Mutating a minibinder against a Paraburkholderia NIPSNAP protein

The site on this NIPSNAP protein from Paraburkholderia posed a problem of mixed chemistry. Its helices and strands presented aromatic and aliphatic side chains among acidic and basic ones, so a binder had to cover oily surface while accommodating nearby charges. All structures and effects described here were computed, with the modelled interface as the basis for comparison, and none was measured.

The target sequence was: MFYELRTYICTPGRLHAVAERFEHPVLGIFHELGIQTIGFWTTEADSKSELIYLLKWNSEAERAEKMGAFLKDPRWLEAKLSSERDGPIVESFSAKTLTPTTFSALR

The starting 74-residue binder was: GEEEEFEELLSLFSEEEEDLMYQLLWDFEFLYAQGIKSREEMLAYAREHYPKLSEEKKKAIADFFRKHPREFAI

Computed backbone of the complex, before any changes:
């Protein structure tokens, strides 16, 4: 079991588009697949807009299997094409695997 | 473009292998997101975790992902 913290640096001016794509259809697909979402946050500072989200996985195999199914979902494929018709909306992305401490409320 | 290249990649896999292809693509995305971006490191991972895929198929998946990593941003 591990947490995955993901950080998206959004194309300038496109944070709203990234957040909207997560709200519809991505979250619905995640819930159907049983992907555990802990939370989604945004932050904006001079010249950078970020969307940050936290997932919980029971194993790497679970992640690969469920995200593999997600990649094939026609609702995702349509949303990807539609939101990016004028170019990419995510400039870069990174992730960290997190293990909770014994004193963390989320364990 | 990318869509045509993905269709060519997909054609290399039997129906039984398709899930492994998708799973390995997302494992490469995970390595990449964590900063593990070299072809050598990705292939070493694939050899350890996907022994049922041929070496040629592992390379095809890695090379497709490495050419199109942004296509995996959600």
């Amino acid at each position: 079991m591990f947490y995955e913290l993901r950080t998206y640096i959004c194309t300038p001016g496109r944070l709203h588009a990234v957040a909207e794509r997560f709200e519809h259809p991505v979250l619905g697909i995640f819930h159907e697949l049983g992907i555990q979402t802990i939370g989604f946050w945004t932050t904006e500072a001079d010249s950078k807009s970020e969307l940050i989200y936290l997932l919980k996985w029971n194993s790497e195999a679970e992640r690969a299997e469920k995200m593999g199914a997600f990649l094939k979902d026609p609702r995702w494929l349509e949303a990807k094409l539609s939101s990016e018709r004028d170019g990419p909306i995510v400039e870069s992305f990174s992730a960290k695997t997190l293990t909770p401490t014994t004193f963390s409320a989320l364990r | 473009g990318e869509e045509e290249e993905f269709e060519e990649l997909l054609s290399l896999f039997s129906e039984e292998e398709e899930d492994l292809m998708y799973q390995l693509l997302w494992d490469f995305e995970f390595l990449y997101a964590q900063g593990i971006k070299s072809r050598e490191e990705m292939l070493a991972y694939a050899r350890e975790h996907y022994p049922k895929l041929s070496e040629e198929k592992k390379k095809a998946i890695a090379d497709f992902f490495r050419k199109h990593p942004r296509e995996f941003a959600i």

The binder met the target mainly through its second helix and its C-terminal loop. Each variant was made from the best design so far, initially this starting sequence, and compared with it. Mutations always refer to the binder.

The first variant combined p.Asp27Ser, p.Phe30Lys and p.Pro69Phe. On the second helix, Phe30 had packed against the target's Phe2, Glu4, Arg63 and Ala95, while Asp27 and the loop residue Pro69 only grazed the target. The result was a predicted loss. Phe69 reached the target's Phe93, and Lys30 paired with its Glu60 but sat near its Arg63, where repulsion may have offset the salt bridge.

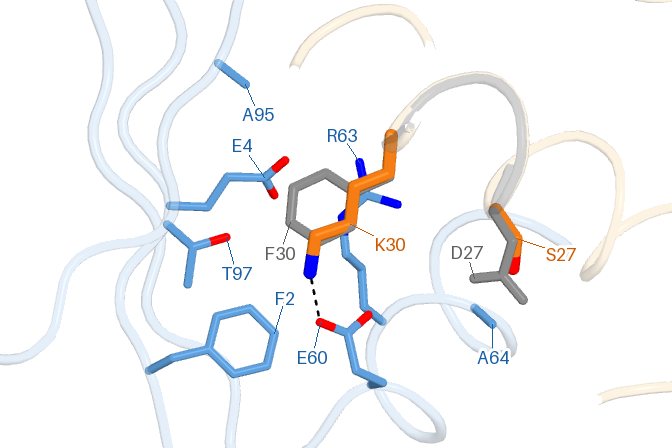
The p.Phe30Lys and p.Asp27Ser sites near target Glu60, Arg63 and Ala64, with old side chains gray, new ones orange and target residues blue. Dashes in these pictures mark polar contacts in a single prediction; a bond that most other predictions lack is treated as absent in the text.

Next came p.Glu3Leu, p.Phe30Tyr and p.Ala33Val. Glu3, on the first helix, was peripheral, but Ala33, a turn beyond Phe30, had nestled against the target's Phe93, Ser94 and Ala95, sharing a backbone hydrogen bond with the last. This variant was predicted to bind far worse. Val33 lost that bond, and the binder's Glu29 and Tyr32 left target Phe93, suggesting a helix displaced from the strand.

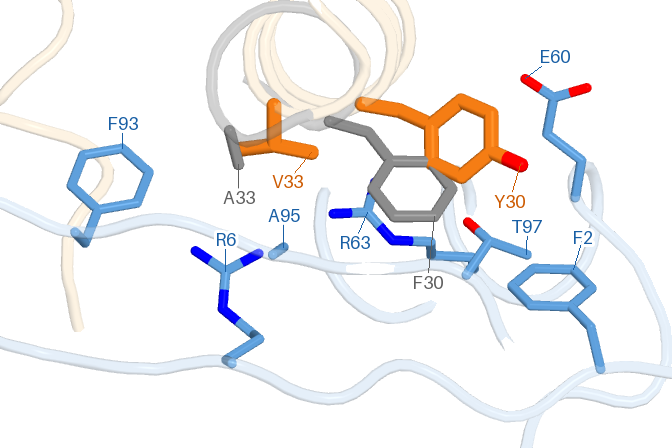
The p.Phe30Tyr and p.Ala33Val sites beside target Phe2, Arg63, Phe93 and Ala95.

Another variant carried p.Glu29Ser, p.Tyr45Met and p.Phe72Gln. Glu29 had formed salt bridges with the target's Arg6 and Arg63, Phe72 had rested on its Leu71, and Tyr45, on the third helix, had brushed its Glu60. The predicted effect was strongly negative. No reliable binding position emerged, perhaps because charge pairing and hydrophobic contact were removed together.

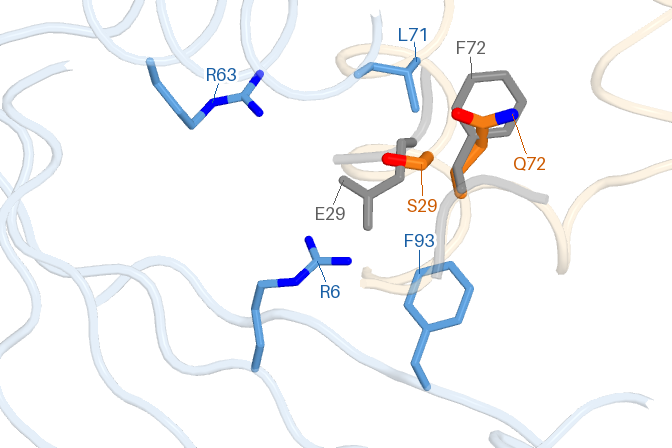
The p.Glu29Ser and p.Phe72Gln sites with target Arg6, Arg63, Leu71 and Phe93.

The mutations p.Ala33Thr, p.Gln34Trp and p.Ala73Gln all faced the strand around target Phe93. Beside Ala33, Gln34 had touched the target's Ala95 and hydrogen-bonded to its Thr97, while Ala73 had lain on its Val90 and Phe93. A large predicted loss followed. The complex could not be modelled with confidence, so crowding by three larger residues remained a guess.

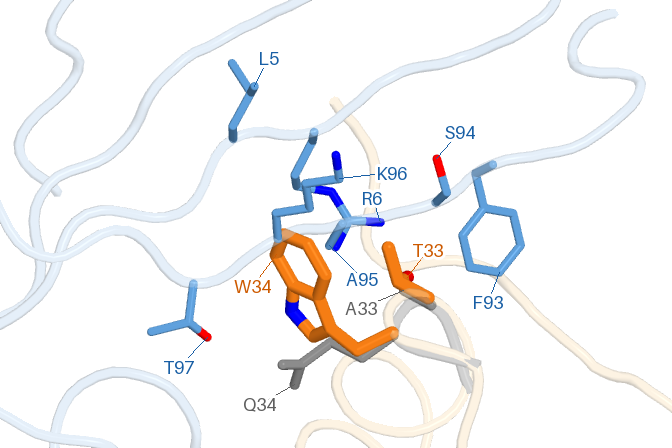
The p.Gln34Trp and p.Ala33Thr variant laid onto the earlier pose, near target Phe93, Ala95 and Thr97.

Then p.Gln23Arg and p.Leu25Glu accompanied p.Phe30Tyr, all on the second helix. Gln23 had packed on the target's Ala64 and Glu65, and Leu25 had skimmed its Leu71. Together they were predicted to weaken binding greatly. The binder's placement became uncertain, and no single mutation could be blamed.

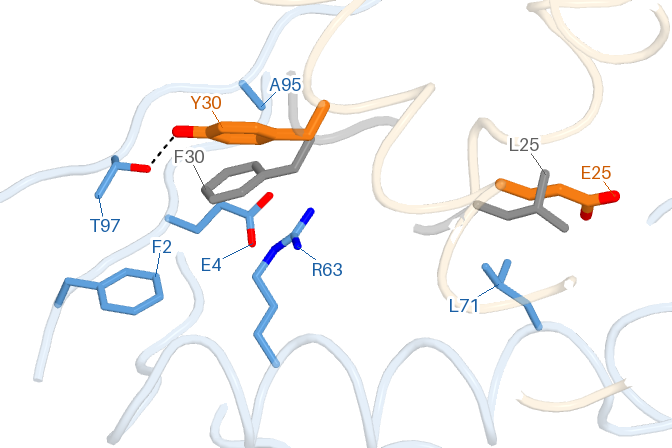
The p.Phe30Tyr and p.Leu25Glu sites with target Phe2, Glu4, Arg63 and Leu71.

The following variant joined p.Ala33Arg, at the strand contact, with p.Tyr45His and p.Arg70Glu. In the loop, Arg70 had hydrogen-bonded to the target's Lys80 and Glu91. The combination was predicted to be harmless, though no improvement. Arg33 kept packing on target Phe93 and Ala95 without the backbone bond, and Glu70 lost its predecessor's bonds. A new bond from the binder's Phe72 backbone to target Arg6 may have compensated.

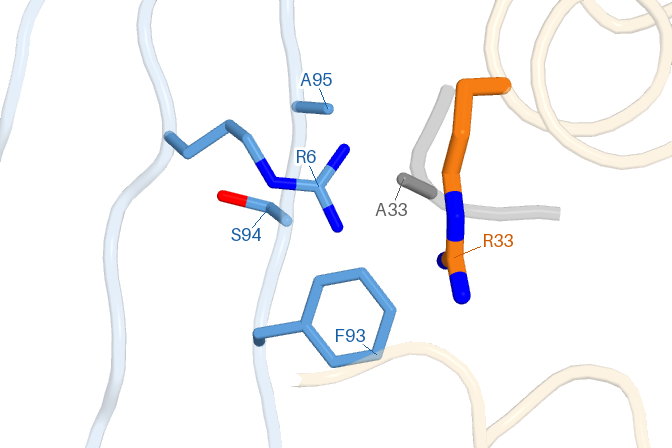
The p.Ala33Arg site against target Arg6, Phe93, Ser94 and Ala95.

On its own, p.Gln34Leu replaced the amide that had bonded to target Thr97 with a hydrocarbon. It was predicted to be very harmful. Leu34 ended up loosely near the target's Leu71 and Leu77, away from the strand, suggesting that the polar contact had helped to orient the binder.

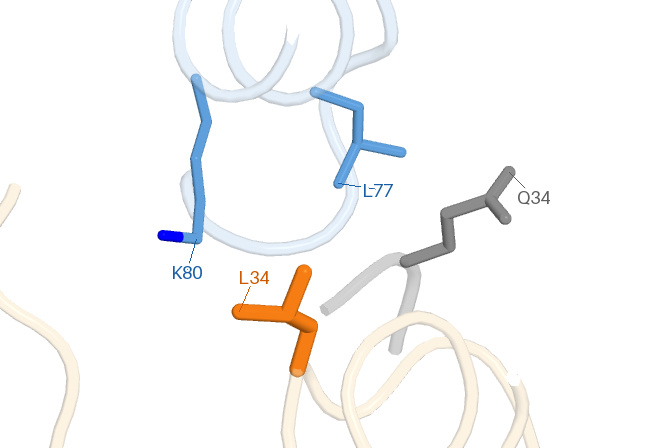
The p.Gln34Leu site near target Leu77 and Lys80, with the old binder laid onto the new pose.

With p.Ala73Phe, a ring replaced the methyl group lying on target Val90 and Phe93. The variant was predicted to bind worse. Phe73 kept both contacts and added a backbone bond to target Lys80, so the contacts did not explain the loss.

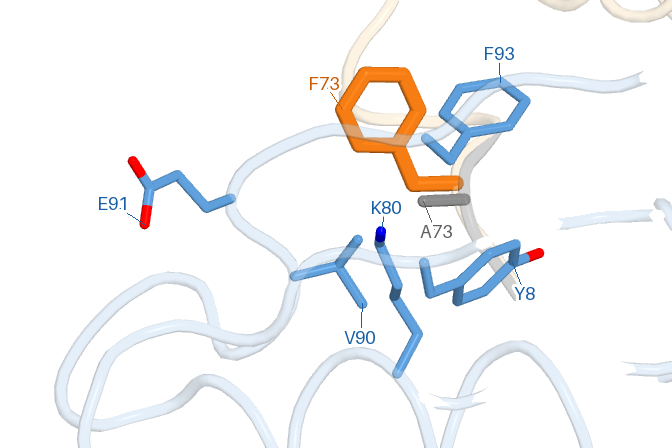
The p.Ala73Phe site among target Tyr8, Lys80, Val90 and Phe93.

Next, p.Glu2Pro and p.Trp26Tyr came with p.Phe30Glu. Glu2 had no stable contact, whereas Trp26, near Phe30 on the helix, had covered the target's Met67 and Leu71 and made a backbone bond to its Arg63. The predicted effect was negative. Tyr26 kept the packing but lost the bond. Glu30 paired with target Arg63 yet approached its Glu4 and Glu60, suggesting that this mixed patch offered either charge a repulsive neighbour.

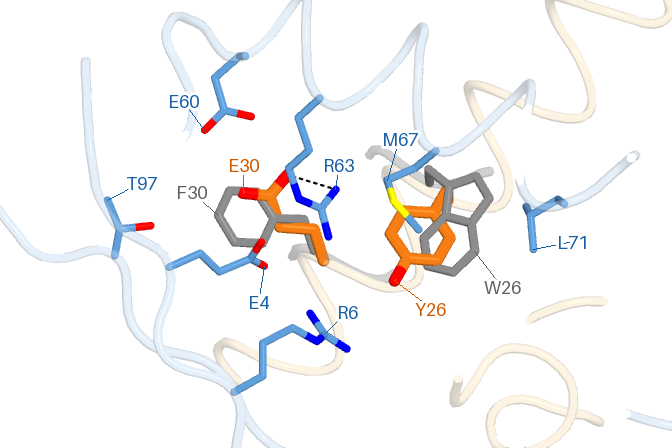
The p.Phe30Glu and p.Trp26Tyr sites with target Glu4, Glu60, Arg63, Met67 and Leu71.

The single mutation p.Pro69Lys altered a loop residue that had scarcely reached target Phe93. Predicted binding was essentially unchanged. Lys69 was just as marginal, probably leaving its charge in solvent.

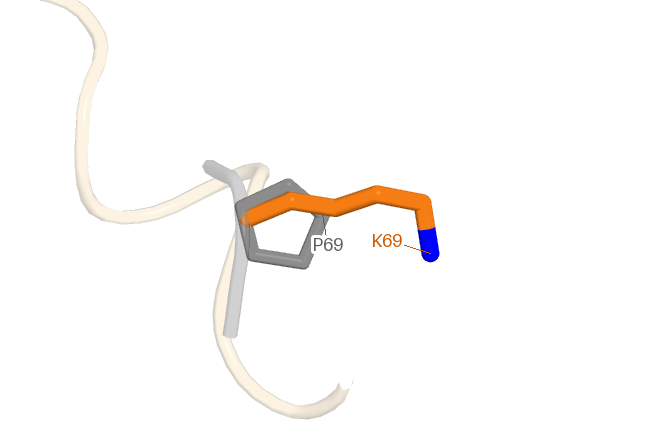
The p.Pro69Lys site, with no target residue close enough to be drawn.

Ala73, on target Val90 and Phe93, was revisited with p.Ala73Tyr. The predicted effect was neutral. Tyr73 preserved the packing, while hydrogen bonds and salt bridges shifted elsewhere. Nothing clearly explained why tyrosine fared better than phenylalanine, but size alone evidently did not govern this position.

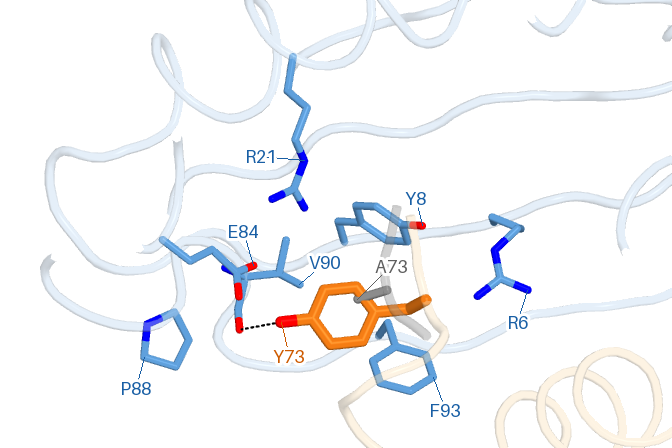
The p.Ala73Tyr site near target Tyr8, Arg21, Val90 and Phe93.

Then p.Ala33Leu enlarged only the residue that had bonded to the backbone of target Ala95. This brought a large predicted loss. The bond disappeared, and the binder's Glu29 and Tyr32 again came off target Phe93. Branched bulk may have fitted poorly here, although the arginine variant had lost the same contacts without penalty, perhaps helped by flexibility or its accompanying mutations.

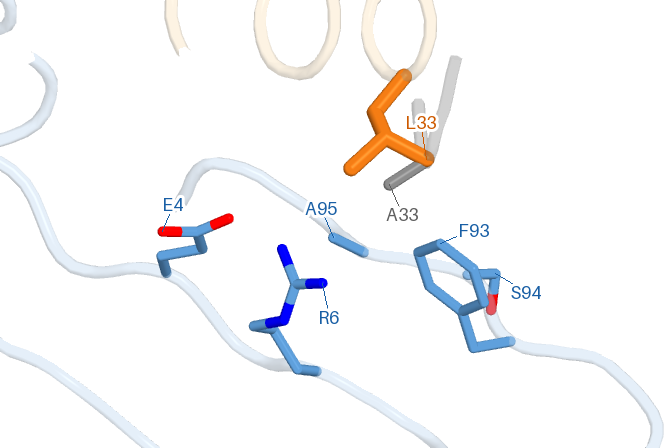
The p.Ala33Leu site facing target Phe93, Ser94 and Ala95.

One residue earlier, p.Tyr32Phe removed the hydroxyl from a ring resting on target Phe93. It was predicted to be harmless, with no gain. Phe32 made the same contact, implying that the ring supplied the interaction.

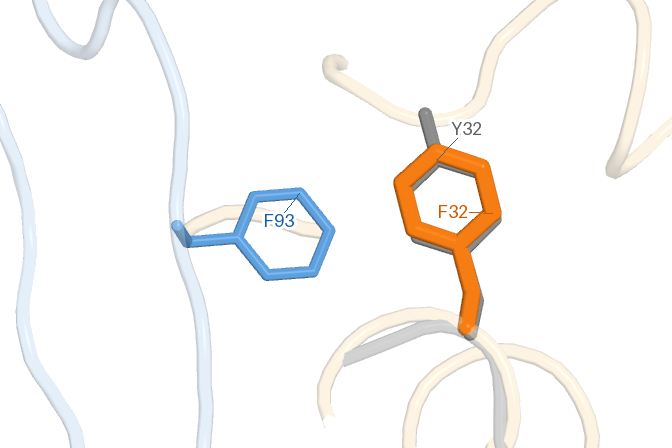
The p.Tyr32Phe site beside target Phe93.

At the C terminus, p.Ile74Pro changed a residue that had filled a target pocket lined by Tyr8, Phe22, Val26, Phe30, Phe70 and Trp76, its backbone bonding to that protein's Tyr8 and Arg21. The mutation was predicted to weaken binding. Pro74 lost contact with target Tyr8, Val26 and Trp76, probably because its short, rigid ring underfilled the pocket.

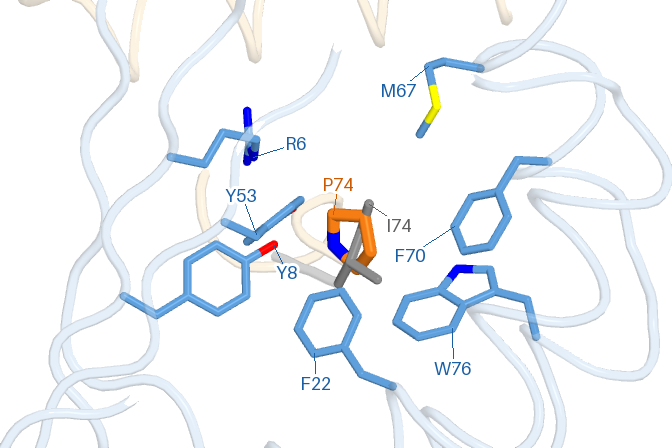
The p.Ile74Pro site among target Tyr8, Phe22, Phe70 and Trp76.

Another variant combined p.Ala33Phe, p.Phe72Met and p.Ala73Met, whose original residues had touched the target's Ala95, Leu71 and Val90, respectively. It was predicted to bind much worse. No dependable complex was obtained; a rigid ring at position 33 was a plausible cause, but was not tested alone.

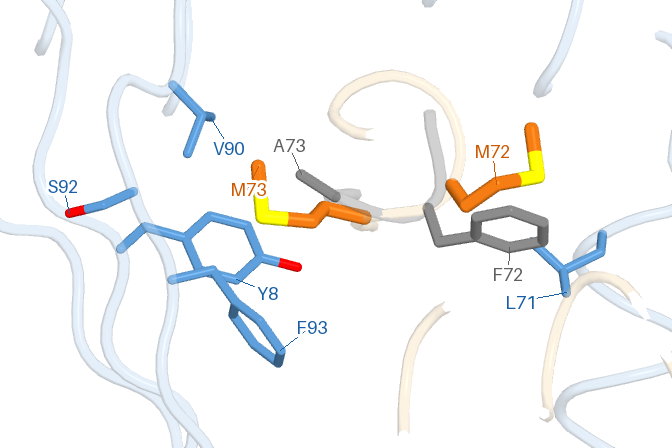
The p.Ala73Met and p.Phe72Met sites with target Tyr8, Leu71, Val90 and Phe93.

Next came p.Asp27Val, p.Arg70Ser and p.Ala73Val. Asp27 had grazed target Ala64, Arg70 had bonded to target Lys80 and Glu91, and Ala73 had packed on target Val90 and Phe93. The result was a predicted gain, and all three were carried forward in the new best design so far. Val73 added packing on target Tyr8 and a backbone bond to its Lys80, Ser70 retained the Lys80 bond, and Val27 stayed peripheral. Valine may have filled the space neatly, but the credit could not be divided.

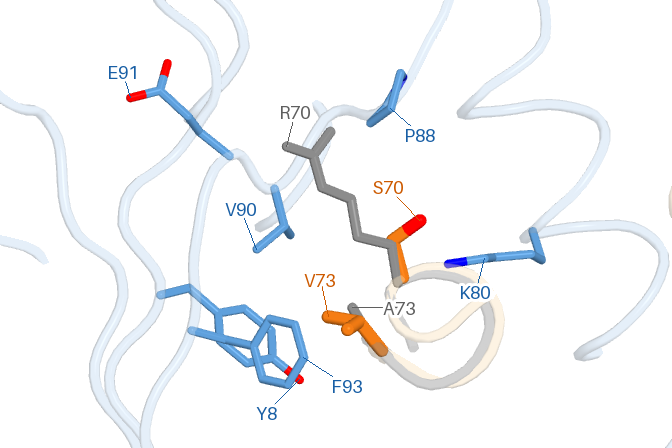
The p.Ala73Val and p.Arg70Ser sites near target Tyr8, Lys80, Val90 and Phe93.

On that background came p.Glu29Lys, p.Glu71Asp and p.Phe72Tyr. Glu29 had paired with the target's Arg6 and Arg63, Glu71 had sat near its Glu84, and Phe72 had rested on its Leu71. The predicted effect was sharply negative. Lys29 lost both salt bridges and lay on target Leu71, while Tyr72 moved to target Lys80 and Asp71 made no lasting contact. Reversing the charge beside two arginines was the likeliest cause.

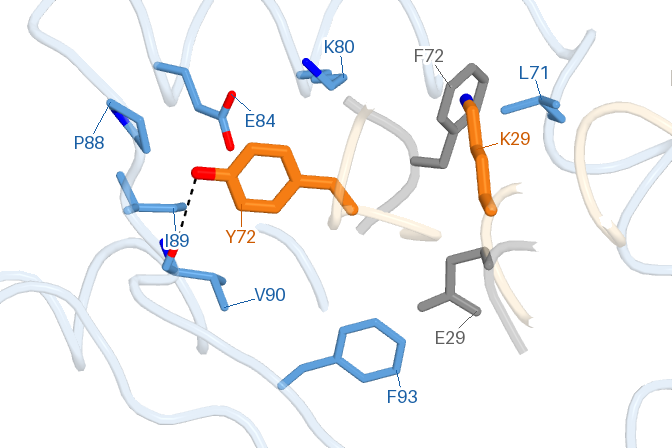
The p.Glu29Lys and p.Phe72Tyr sites with target Leu71, Lys80 and Phe93.

The mutations p.Tyr22Gln, p.Tyr45Lys and p.Ile74Phe were then combined. Tyr22 had covered the target's Gly68, Leu71 and Lys72, Tyr45 now bonded to its Glu60, and Ile74 occupied the pocket. They were predicted to be severely harmful, and the binder could not be placed convincingly. Lost helix packing or a poorly fitting ring in the pocket could each have contributed.

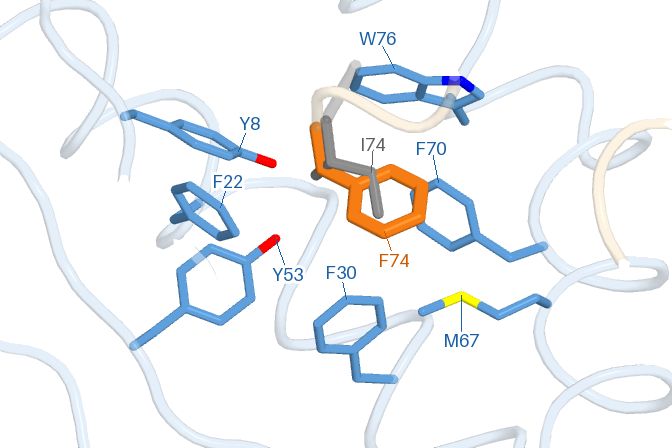
The p.Ile74Phe site among target Tyr8, Phe22, Phe30, Phe70 and Trp76.

With p.Phe30Thr, a small polar residue replaced the ring that now lay on the target's Glu4, Arg63 and Ala95. It was predicted to strengthen binding greatly and was kept. Thr30 made only glancing contact, while the binder's Trp26 gained packing on target Arg6. Removing bulk without adding charge may have let the helix settle, consistent with the poorer showing of variants carrying lysine, glutamate or tyrosine here.

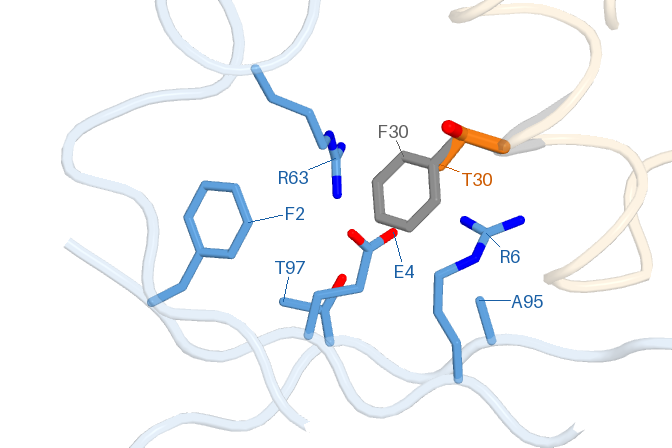
The p.Phe30Thr site near target Glu4, Arg6, Arg63 and Ala95.

That variant was the best overall, carrying p.Asp27Val, p.Phe30Thr, p.Arg70Ser and p.Ala73Val. It had a confidently modelled interface and was predicted to bind far better than the start.

Its sequence was: GEEEEFEELLSLFSEEEEDLMYQLLWVFETLYAQGIKSREEMLAYAREHYPKLSEEKKKAIADFFRKHPSEFVI

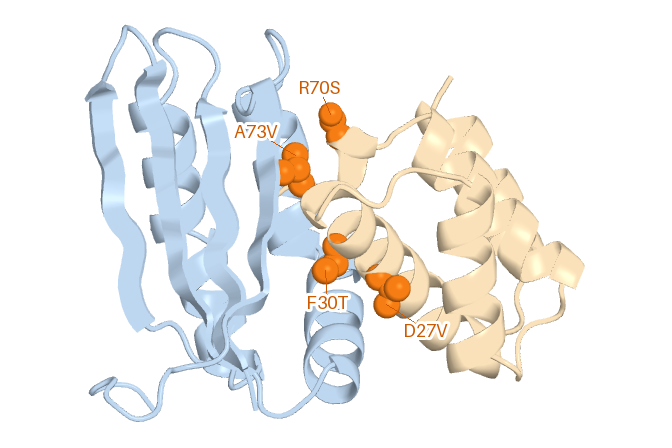
The final complex, with the target pale blue, the binder pale orange and side chains differing from the start as orange spheres.

The predictions favored a binder anchored by its second helix and its tail. On the helix, Tyr22 and Trp26 supplied aromatic cover around target Leu71, Asp19 paired with target Lys72, and an acid at position 29 met target Arg6. Along the strand, they favored an aromatic ring at 32, alanine at 33 and a hydrogen-bonding glutamine at 34, with small, uncharged threonine just before them at 30. In the tail, the preferred design had phenylalanine at 72, compact valine at 73 and isoleucine filling the aromatic pocket at 74.

The predictions argued against leucine at 33 or 34 and proline at 74. Less certainly, since they came with other mutations, they also disfavored losing the acid at 29 and placing charge at 30. More contact was not always better: the largest predicted gain came from a smaller side chain that touched the target less.